The target was the EVE domain-containing protein from Vibrio breoganii.

Target sequence: MPQFIDYVVNTNNFHRPQDEIDMVENKMFGAFCENSRKIDRINGGDTVFLYKKGKGIIAYGQATGIVEVKDRIRPENEELVVNGSHYQKFSKFTQLSNPLTPSQIKQVLGRYVAFNQTIFRLRSNEGEKIISFLEQGN

Starting minibinder: SDELRDYEAWLDEEIREIQRSLRRLARQLARTQGGSPKTRKRRNEILASSAYAFSQLQGLKEERREARAELRALRSQ

Predicted starting complex, target first:
Amino acid sequence: MPQFIDYVVNTNNFHRPQDEIDMVENKMFGAFCENSRKIDRINGGDTVFLYKKGKGIIAYGQATGIVEVKDRIRPENEELVVNGSHYQKFSKFTQLSNPLTPSQIKQVLGRYVAFNQTIFRLRSNEGEKIISFLEQGN
Amino acid sequence: SDELRDYEAWLDEEIREIQRSLRRLARQLARTQGGSPKTRKRRNEILASSAYAFSQLQGLKEERREARAELRALRSQ
Repeated sequence: MPQFIDYVVNTNNFHRPQDEIDMVENKMFGAFCENSRKIDRINGGDTVFLYKKGKGIIAYGQATGIVEVKDRIRPENEELVVNGSHYQKFSKFTQLSNPLTPSQIKQVLGRYVAFNQTIFRLRSNEGEKIISFLEQGN
Repeated sequence: SDELRDYEAWLDEEIREIQRSLRRLARQLARTQGGSPKTRKRRNEILASSAYAFSQLQGLKEERREARAELRALRSQ
């Protein structure tokens, strides 16, 4: 049986600021336009961390595996992209009071990861390390 | 080590996808001609997308380099 995979989904800067707000408020993660179908690769039960560039991890939870599709208006030129937004709901969702910073992530993982991808796959057990650190009241 | 090989394969596929995207953007830029405000805006959008994709590509290549180095260290298993 394949193990669950841990992902980091970026929420900022290449999207509308409202995209991050929508993800957190509606307990969802998503990707857009050329990256939208990468959401479809995330299976139910996989762990997803929401990452805000410049701040760190702001929330995390478990994917439902159920993809919702909507049209997208490109923020840079207002072009309509049919089915250009793909989202999944979290089945479990935890919002952090304070972001887990890039420095803290490096400390927890023992390595630097740039997290400049829209969706990034973590190595095995890295999600568990992050969650364990957070559960210790950090 | 099977897990690390699978991770490296995922990196390879992501890198190939971004490289294809960069080639597509280069062709789009070459086809975007003229000096109108709409054309200049479209060219700037293509250039911004290319810069972002290139940054992503460099990040993934660094990850792949590290994964391959770890795999080489394990080659005697």

All structures and binding effects described here were computed, not measured.

Design 1 made the swap E17Y, and the predicted effect was negative. Glu17, on the binder's first helix, had formed a salt bridge with target Arg41, which uncharged tyrosine could not reproduce. The variant had no reliable pose, so the cause remained uncertain. The starting sequence stayed the incumbent.

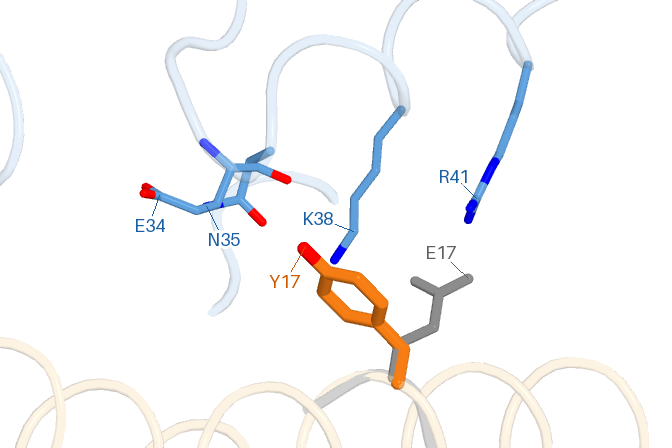
E17Y overlaid on the earlier pose near target Glu34, Asn35, Lys38 and Arg41, with the old side chain gray, the new one orange and target residues blue. Dashes in these pictures mark polar contacts in a single prediction; the description keeps to bonds found in a majority of the models.

Design 2, K41L+Q56H+E63D+E66L, was expected to reduce affinity and was dropped. On the second helix, binder Gln56 had packed and backbone-bonded against target Gln117, while Glu63 had paired with target Arg111 and rested on Phe120. Binder Lys41 and Glu66 had only grazed the target. Shortening the acid at 63 may have hurt, but without a dependable pose no single swap could be blamed.

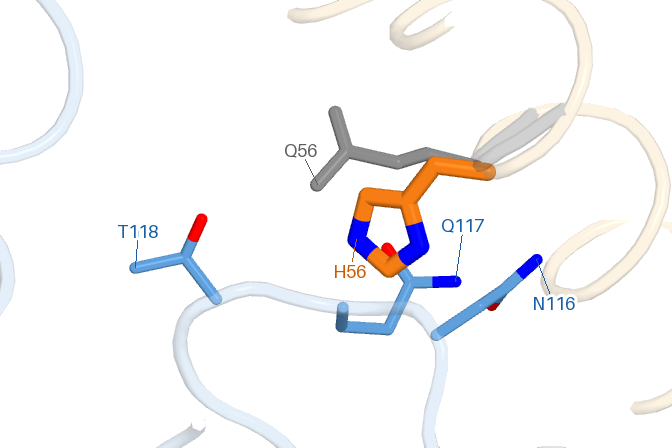
Q56H overlaid on the earlier pose, beside target Asn116, Gln117 and Thr118.

Design 3 combined Y7I+E45H+L60W+A67E, with a strongly negative predicted effect. Binder Tyr7 had lain against target Arg121 and Arg123, hydrogen bonding to the Arg121 backbone, and binder Leu60 had rested on target Gln117. The other two positions made only marginal contact. Isoleucine lacked the hydroxyl and tryptophan added bulk, but the binder could not be placed reliably enough to judge either. The incumbent stood.

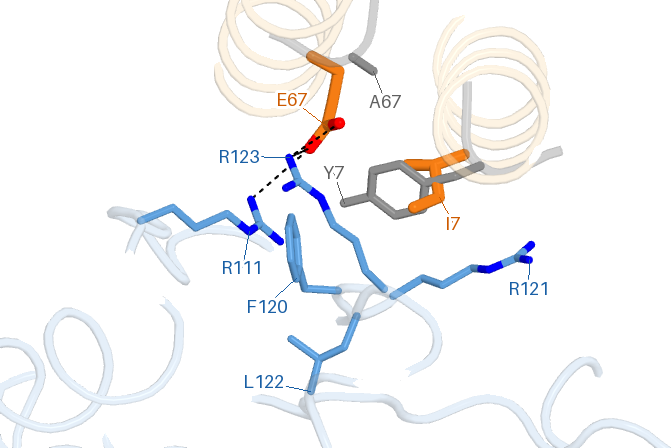
Y7I and A67E with target Arg111, Phe120, Arg121, Leu122 and Arg123.

Design 4, Y7L+G59K, was expected to reduce affinity sharply and was discarded. Leucine again put a nonpolar side chain beside the target's arginines, while lysine added length and charge where binder Gly59 had just brushed target Gln117. Either might have contributed; the pose was unresolved.

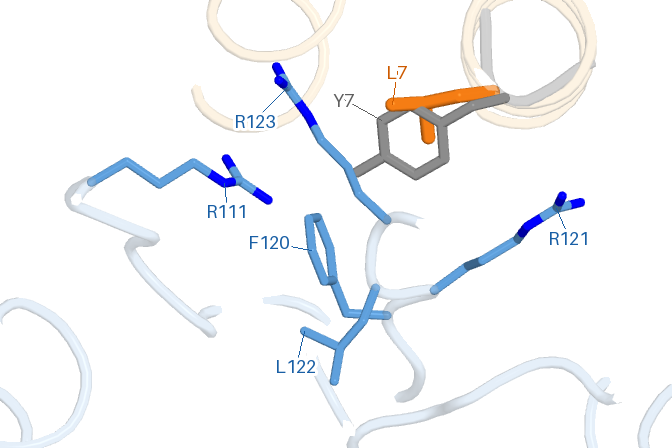
Y7L overlaid on the earlier pose, near target Arg111 and Phe120 through Arg123.

Design 5 tested E63K alone. The predicted effect was strongly negative, leaving the incumbent in place. The binder's glutamate had formed a salt bridge with target Arg111 and packed on Phe120. No trustworthy pose emerged for lysine, but repulsion from Arg111 was a plausible explanation.

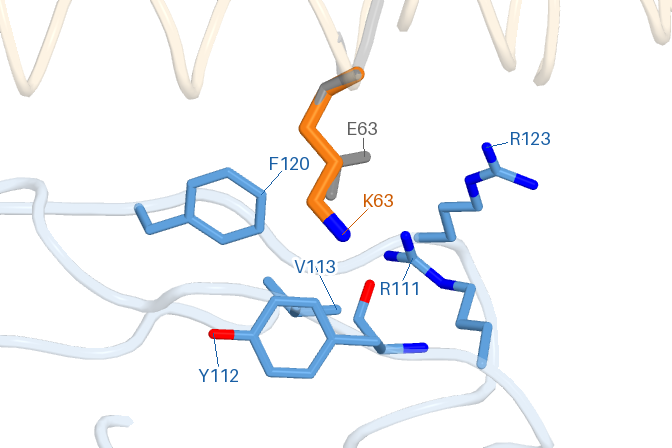
E63K overlaid on the earlier pose, among target Arg111, Tyr112, Val113, Phe120 and Arg123.

For design 6, Y7E+E45R, the predicted effect was negative, and neither swap was kept. Binder Tyr7 gave up the ring that had lain on target Arg121 and Arg123, while position 45 reversed its charge at the fringe of target Glu76 and Asn77. Both new charges looked complementary to their surroundings, so the old contacts offered no clear explanation, and the new pose was uncertain.

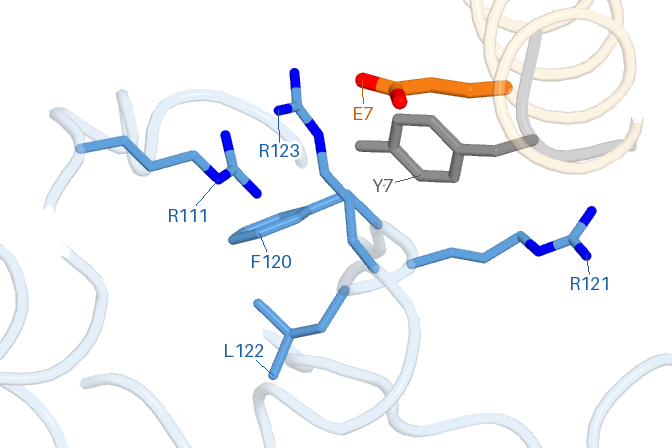
Y7E beside target Arg111, Phe120, Arg121, Leu122 and Arg123.

Design 7 introduced A53K, which was expected to enhance affinity greatly. Binder Ala53, on the second helix, had made no lasting contact, whereas lysine reached target Glu34 and formed a salt bridge. Binder Gln56 also gained packing on target Asn116, and binder Glu63 a hydrogen bond to the backbone of target Ala114. The long, positive side chain may have helped seat the whole helix. This became the incumbent.

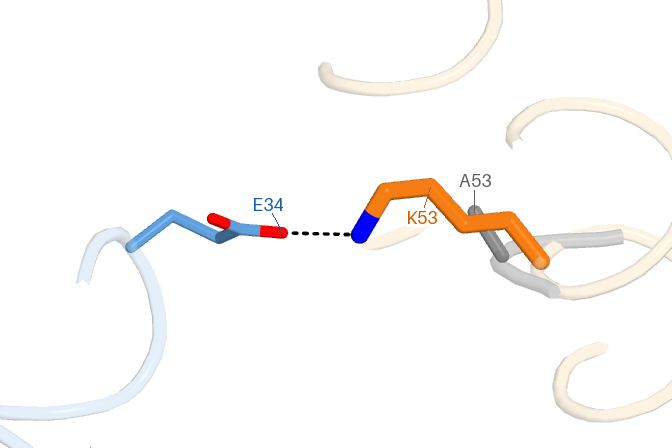
A53K with target Glu34.

Design 8, R42I+E45R+E63M+E66Q, had a positive predicted effect. Binder Met63 traded glutamate's bonds to target Arg111 and the Ala114 backbone for packing along Tyr112, Val113 and Ala114, a stretch suited to a flexible, nonpolar side chain. Binder Gln66 and Glu62 also settled on target Tyr112. Binder Arg45 only skimmed target Glu76, Ile42 made no stable contact, and Tyr7 lost its hydrogen bond to the target. The individual contributions could not be separated here, and all four swaps entered the incumbent.

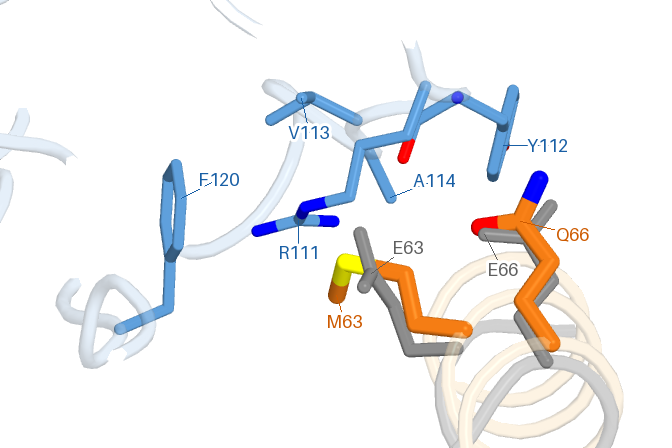
E63M and E66Q with target Arg111, Tyr112, Val113, Ala114 and Phe120.

Design 9 carried E3N+W10E+E17K+Q56G, and a large reduction in affinity was expected. The binder shifted to a different pose. Position 3 moved from target Ser124 to Arg111 and Tyr112, and position 10 left target Phe120 and Arg121 for Ala114 through Asn116. Binder Lys17 lost glutamate's salt bridge to target Lys38, and Gly56 lost the hold on target Asn116 and Gln117. Removing several anchors together probably undid the original fit. The design was set aside.

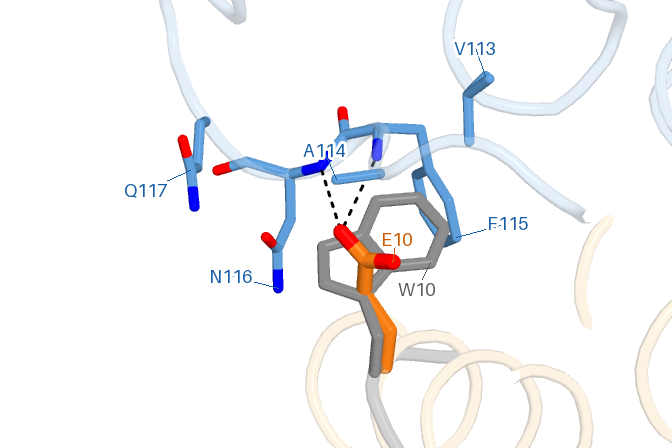
W10E with the old binder overlaid on the new pose, beside target Val113 through Gln117.

Design 10, Y7D+Q28M, was expected to enhance affinity. Binder Asp7 replaced the ring's packing with a salt bridge to target Arg123. Farther along the first helix, Met28 packed on target Arg74, where glutamine had made no persistent contact. Binder Trp10 gained target Ile119 and binder Arg24 gained target Glu34, although binder Lys53 lost its bridge to Glu34. Aspartate's short reach may have suited this site better than glutamate's, though the accompanying swaps and backgrounds differed. The pair went forward as the new incumbent.

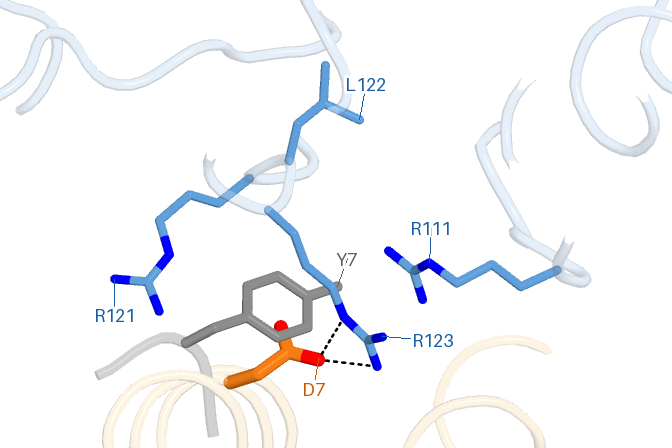
Y7D with target Arg111, Arg121, Leu122 and Arg123.

With design 11, D7Y+R24K+I42F+E70Y, the predicted effect was strongly negative, and the incumbent held. Binder Asp7 and Glu70 had both formed salt bridges with target Arg123, and both became neutral. Binder Arg24 had paired with target Glu34, and Ile42 had by then come to rest on target Asn77. Leaving Arg123 without those partners was a plausible cause, but there was no credible pose to confirm it.

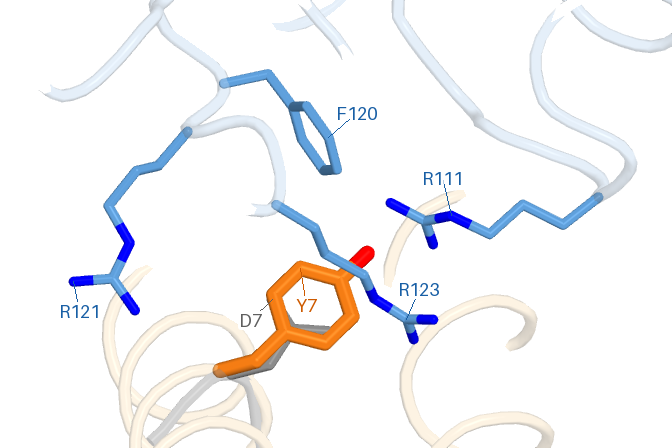
D7Y overlaid on the earlier pose, near target Arg111, Phe120, Arg121 and Arg123.

Design 12, Y52H, left predicted affinity essentially unchanged. Binder Tyr52, on the second helix, had packed among target Phe14, His15, Lys53 and Asn116, hydrogen bonding to Asn116. Histidine kept the packing except on Asn116 and bonded to target Lys53 instead. Either polar ring seemed to serve, and the incumbent kept tyrosine.

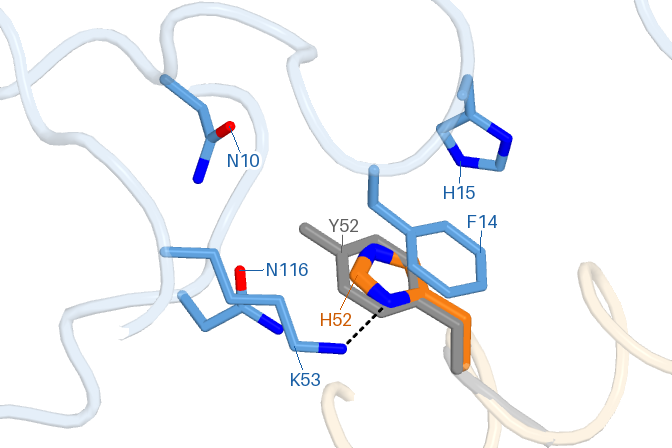
Y52H among target Asn10, Phe14, His15, Lys53 and Asn116.

Design 13 made the swap E17W, with a roughly neutral predicted effect. Binder Glu17 had bridged target Lys38 and Arg41. Tryptophan packed on target Glu34 and Lys38 instead, while binder Arg31 gained a salt bridge to target Glu79. These gains may have offset the lost charge pairing. The contacts did not explain why tyrosine had fared worse here in the starting background. The swap was not adopted.

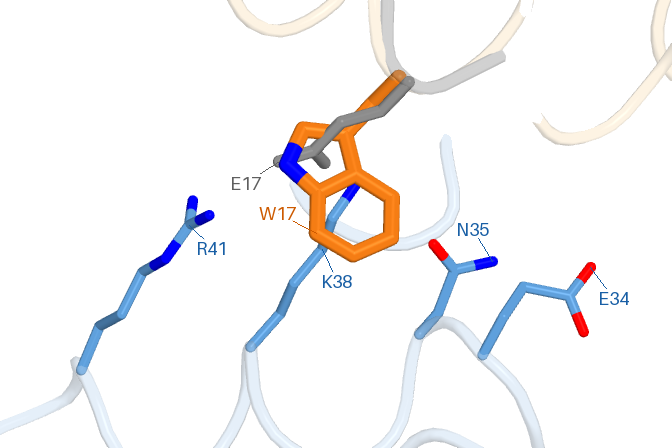
E17W with target Glu34, Asn35, Lys38 and Arg41.

Design 14, D6Y+E70M, was expected to reduce affinity substantially. Binder Asp6 had held target Arg121 through a salt bridge and a backbone hydrogen bond, whereas tyrosine merely packed against it. Binder Met70 hardly reached target Arg123, which glutamate had bridged. Binder Glu14 and Glu17 also lost their pairing with target Arg41. Together the swaps suggested that this basic surface needed acidic partners, and both were rejected.

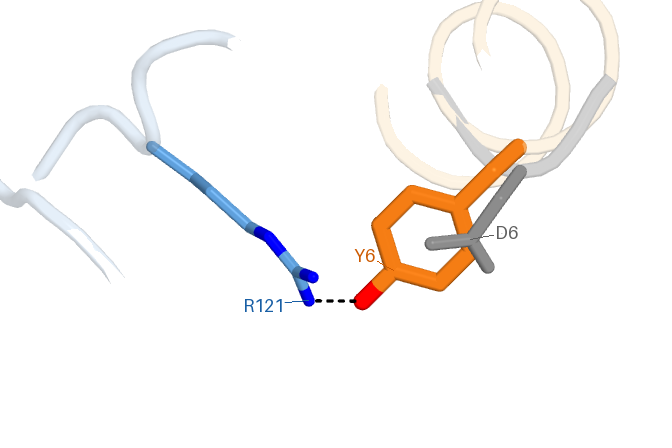
D6Y beside target Arg121.

Design 15 paired I42A+K53L, and its predicted effect was negative. Binder Ala42 still touched target Asn77, as isoleucine had. Binder Lys53 had retained only a glancing contact with target Asn35, and leucine made no steady one. Elsewhere, binder Gln66 slipped off target Tyr112. These modest changes did not clearly account for the outcome, and the incumbent was retained.

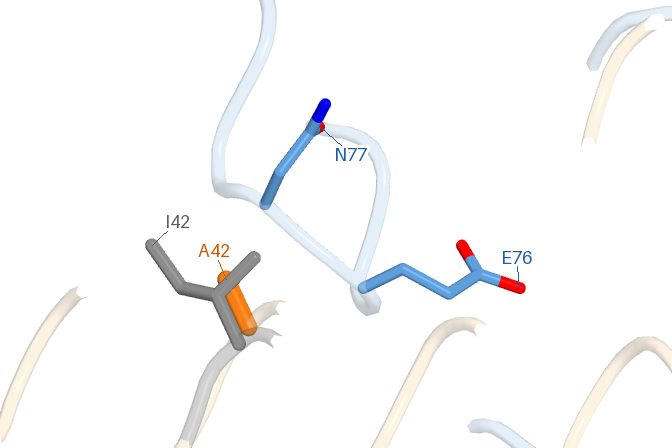
I42A with target Glu76 and Asn77.

Design 16 made the reversion M63E, which was expected to reduce affinity. Binder Met63 had packed on target Tyr112, Val113, Ala114 and Phe120. Glutamate recovered the Arg111 salt bridge and the Ala114 backbone bond, but packed only on Tyr112, and binder Glu14 and Glu17 lost target Arg41. This isolated swap suggested that broad nonpolar contact was worth more here than the charge pair. Methionine stayed.

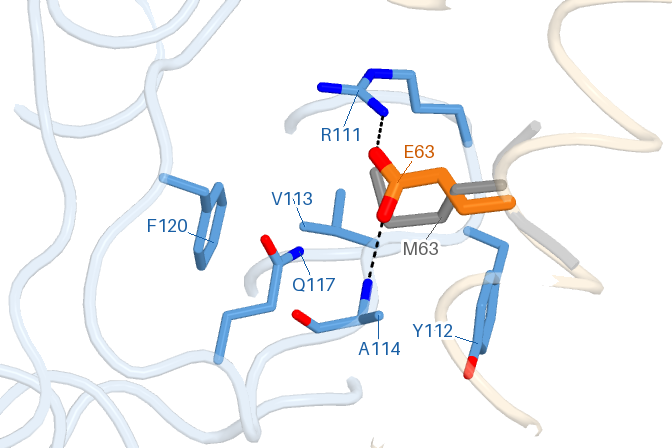
M63E with target Arg111, Tyr112, Val113, Ala114, Gln117 and Phe120.

The best overall was design 10, carrying Y7D+Q28M+R42I+E45R+A53K+E63M+E66Q relative to the start. Its interface was modelled with confidence, and its predicted affinity was greatly enhanced.

Final sequence: SDELRDDEAWLDEEIREIQRSLRRLARMLARTQGGSPKTRKIRNRILASSAYKFSQLQGLKEMRRQARAELRALRSQ

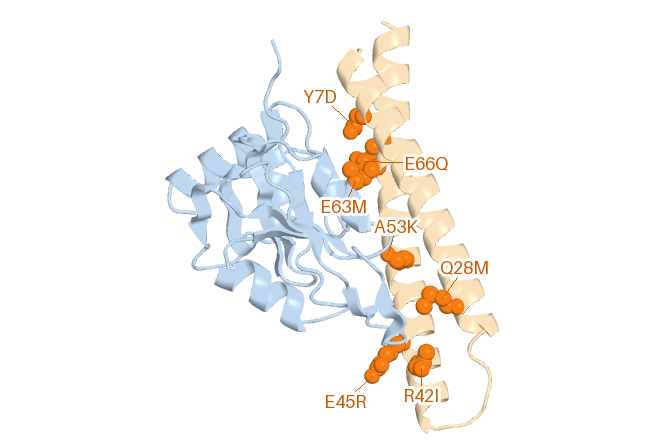
The whole final complex, with the target pale blue, the binder pale orange and side chains that differ from the start as orange spheres.

The predictions favored a binder that met this target's basic residues with acids: Asp6 at target Arg121, Asp7 and Glu70 at target Arg123, and Glu14 and Glu17 at target Lys38 and Arg41, although tryptophan was tolerated at 17. They favored lysine at binder position 53, the clearest single gain, even though its bridge to target Glu34 later gave way to one from binder Arg24.

The preferred packing came from binder Trp10 on target Ile119 through Arg121, a polar ring at binder position 52 by target Phe14 and His15, Gln56 along target Asn116 and Gln117, and Met63 across target Tyr112 through Ala114 and Phe120. Binder Met28 and Gln66 added contacts but were never tested alone. The predictions disfavored lysine at 63 most clearly and, on the weaker evidence of combined swaps, branched nonpolar residues at 7, removing the acids that faced target Arg121 and Arg123, and stripping out anchors such as binder Trp10 and Gln56 together.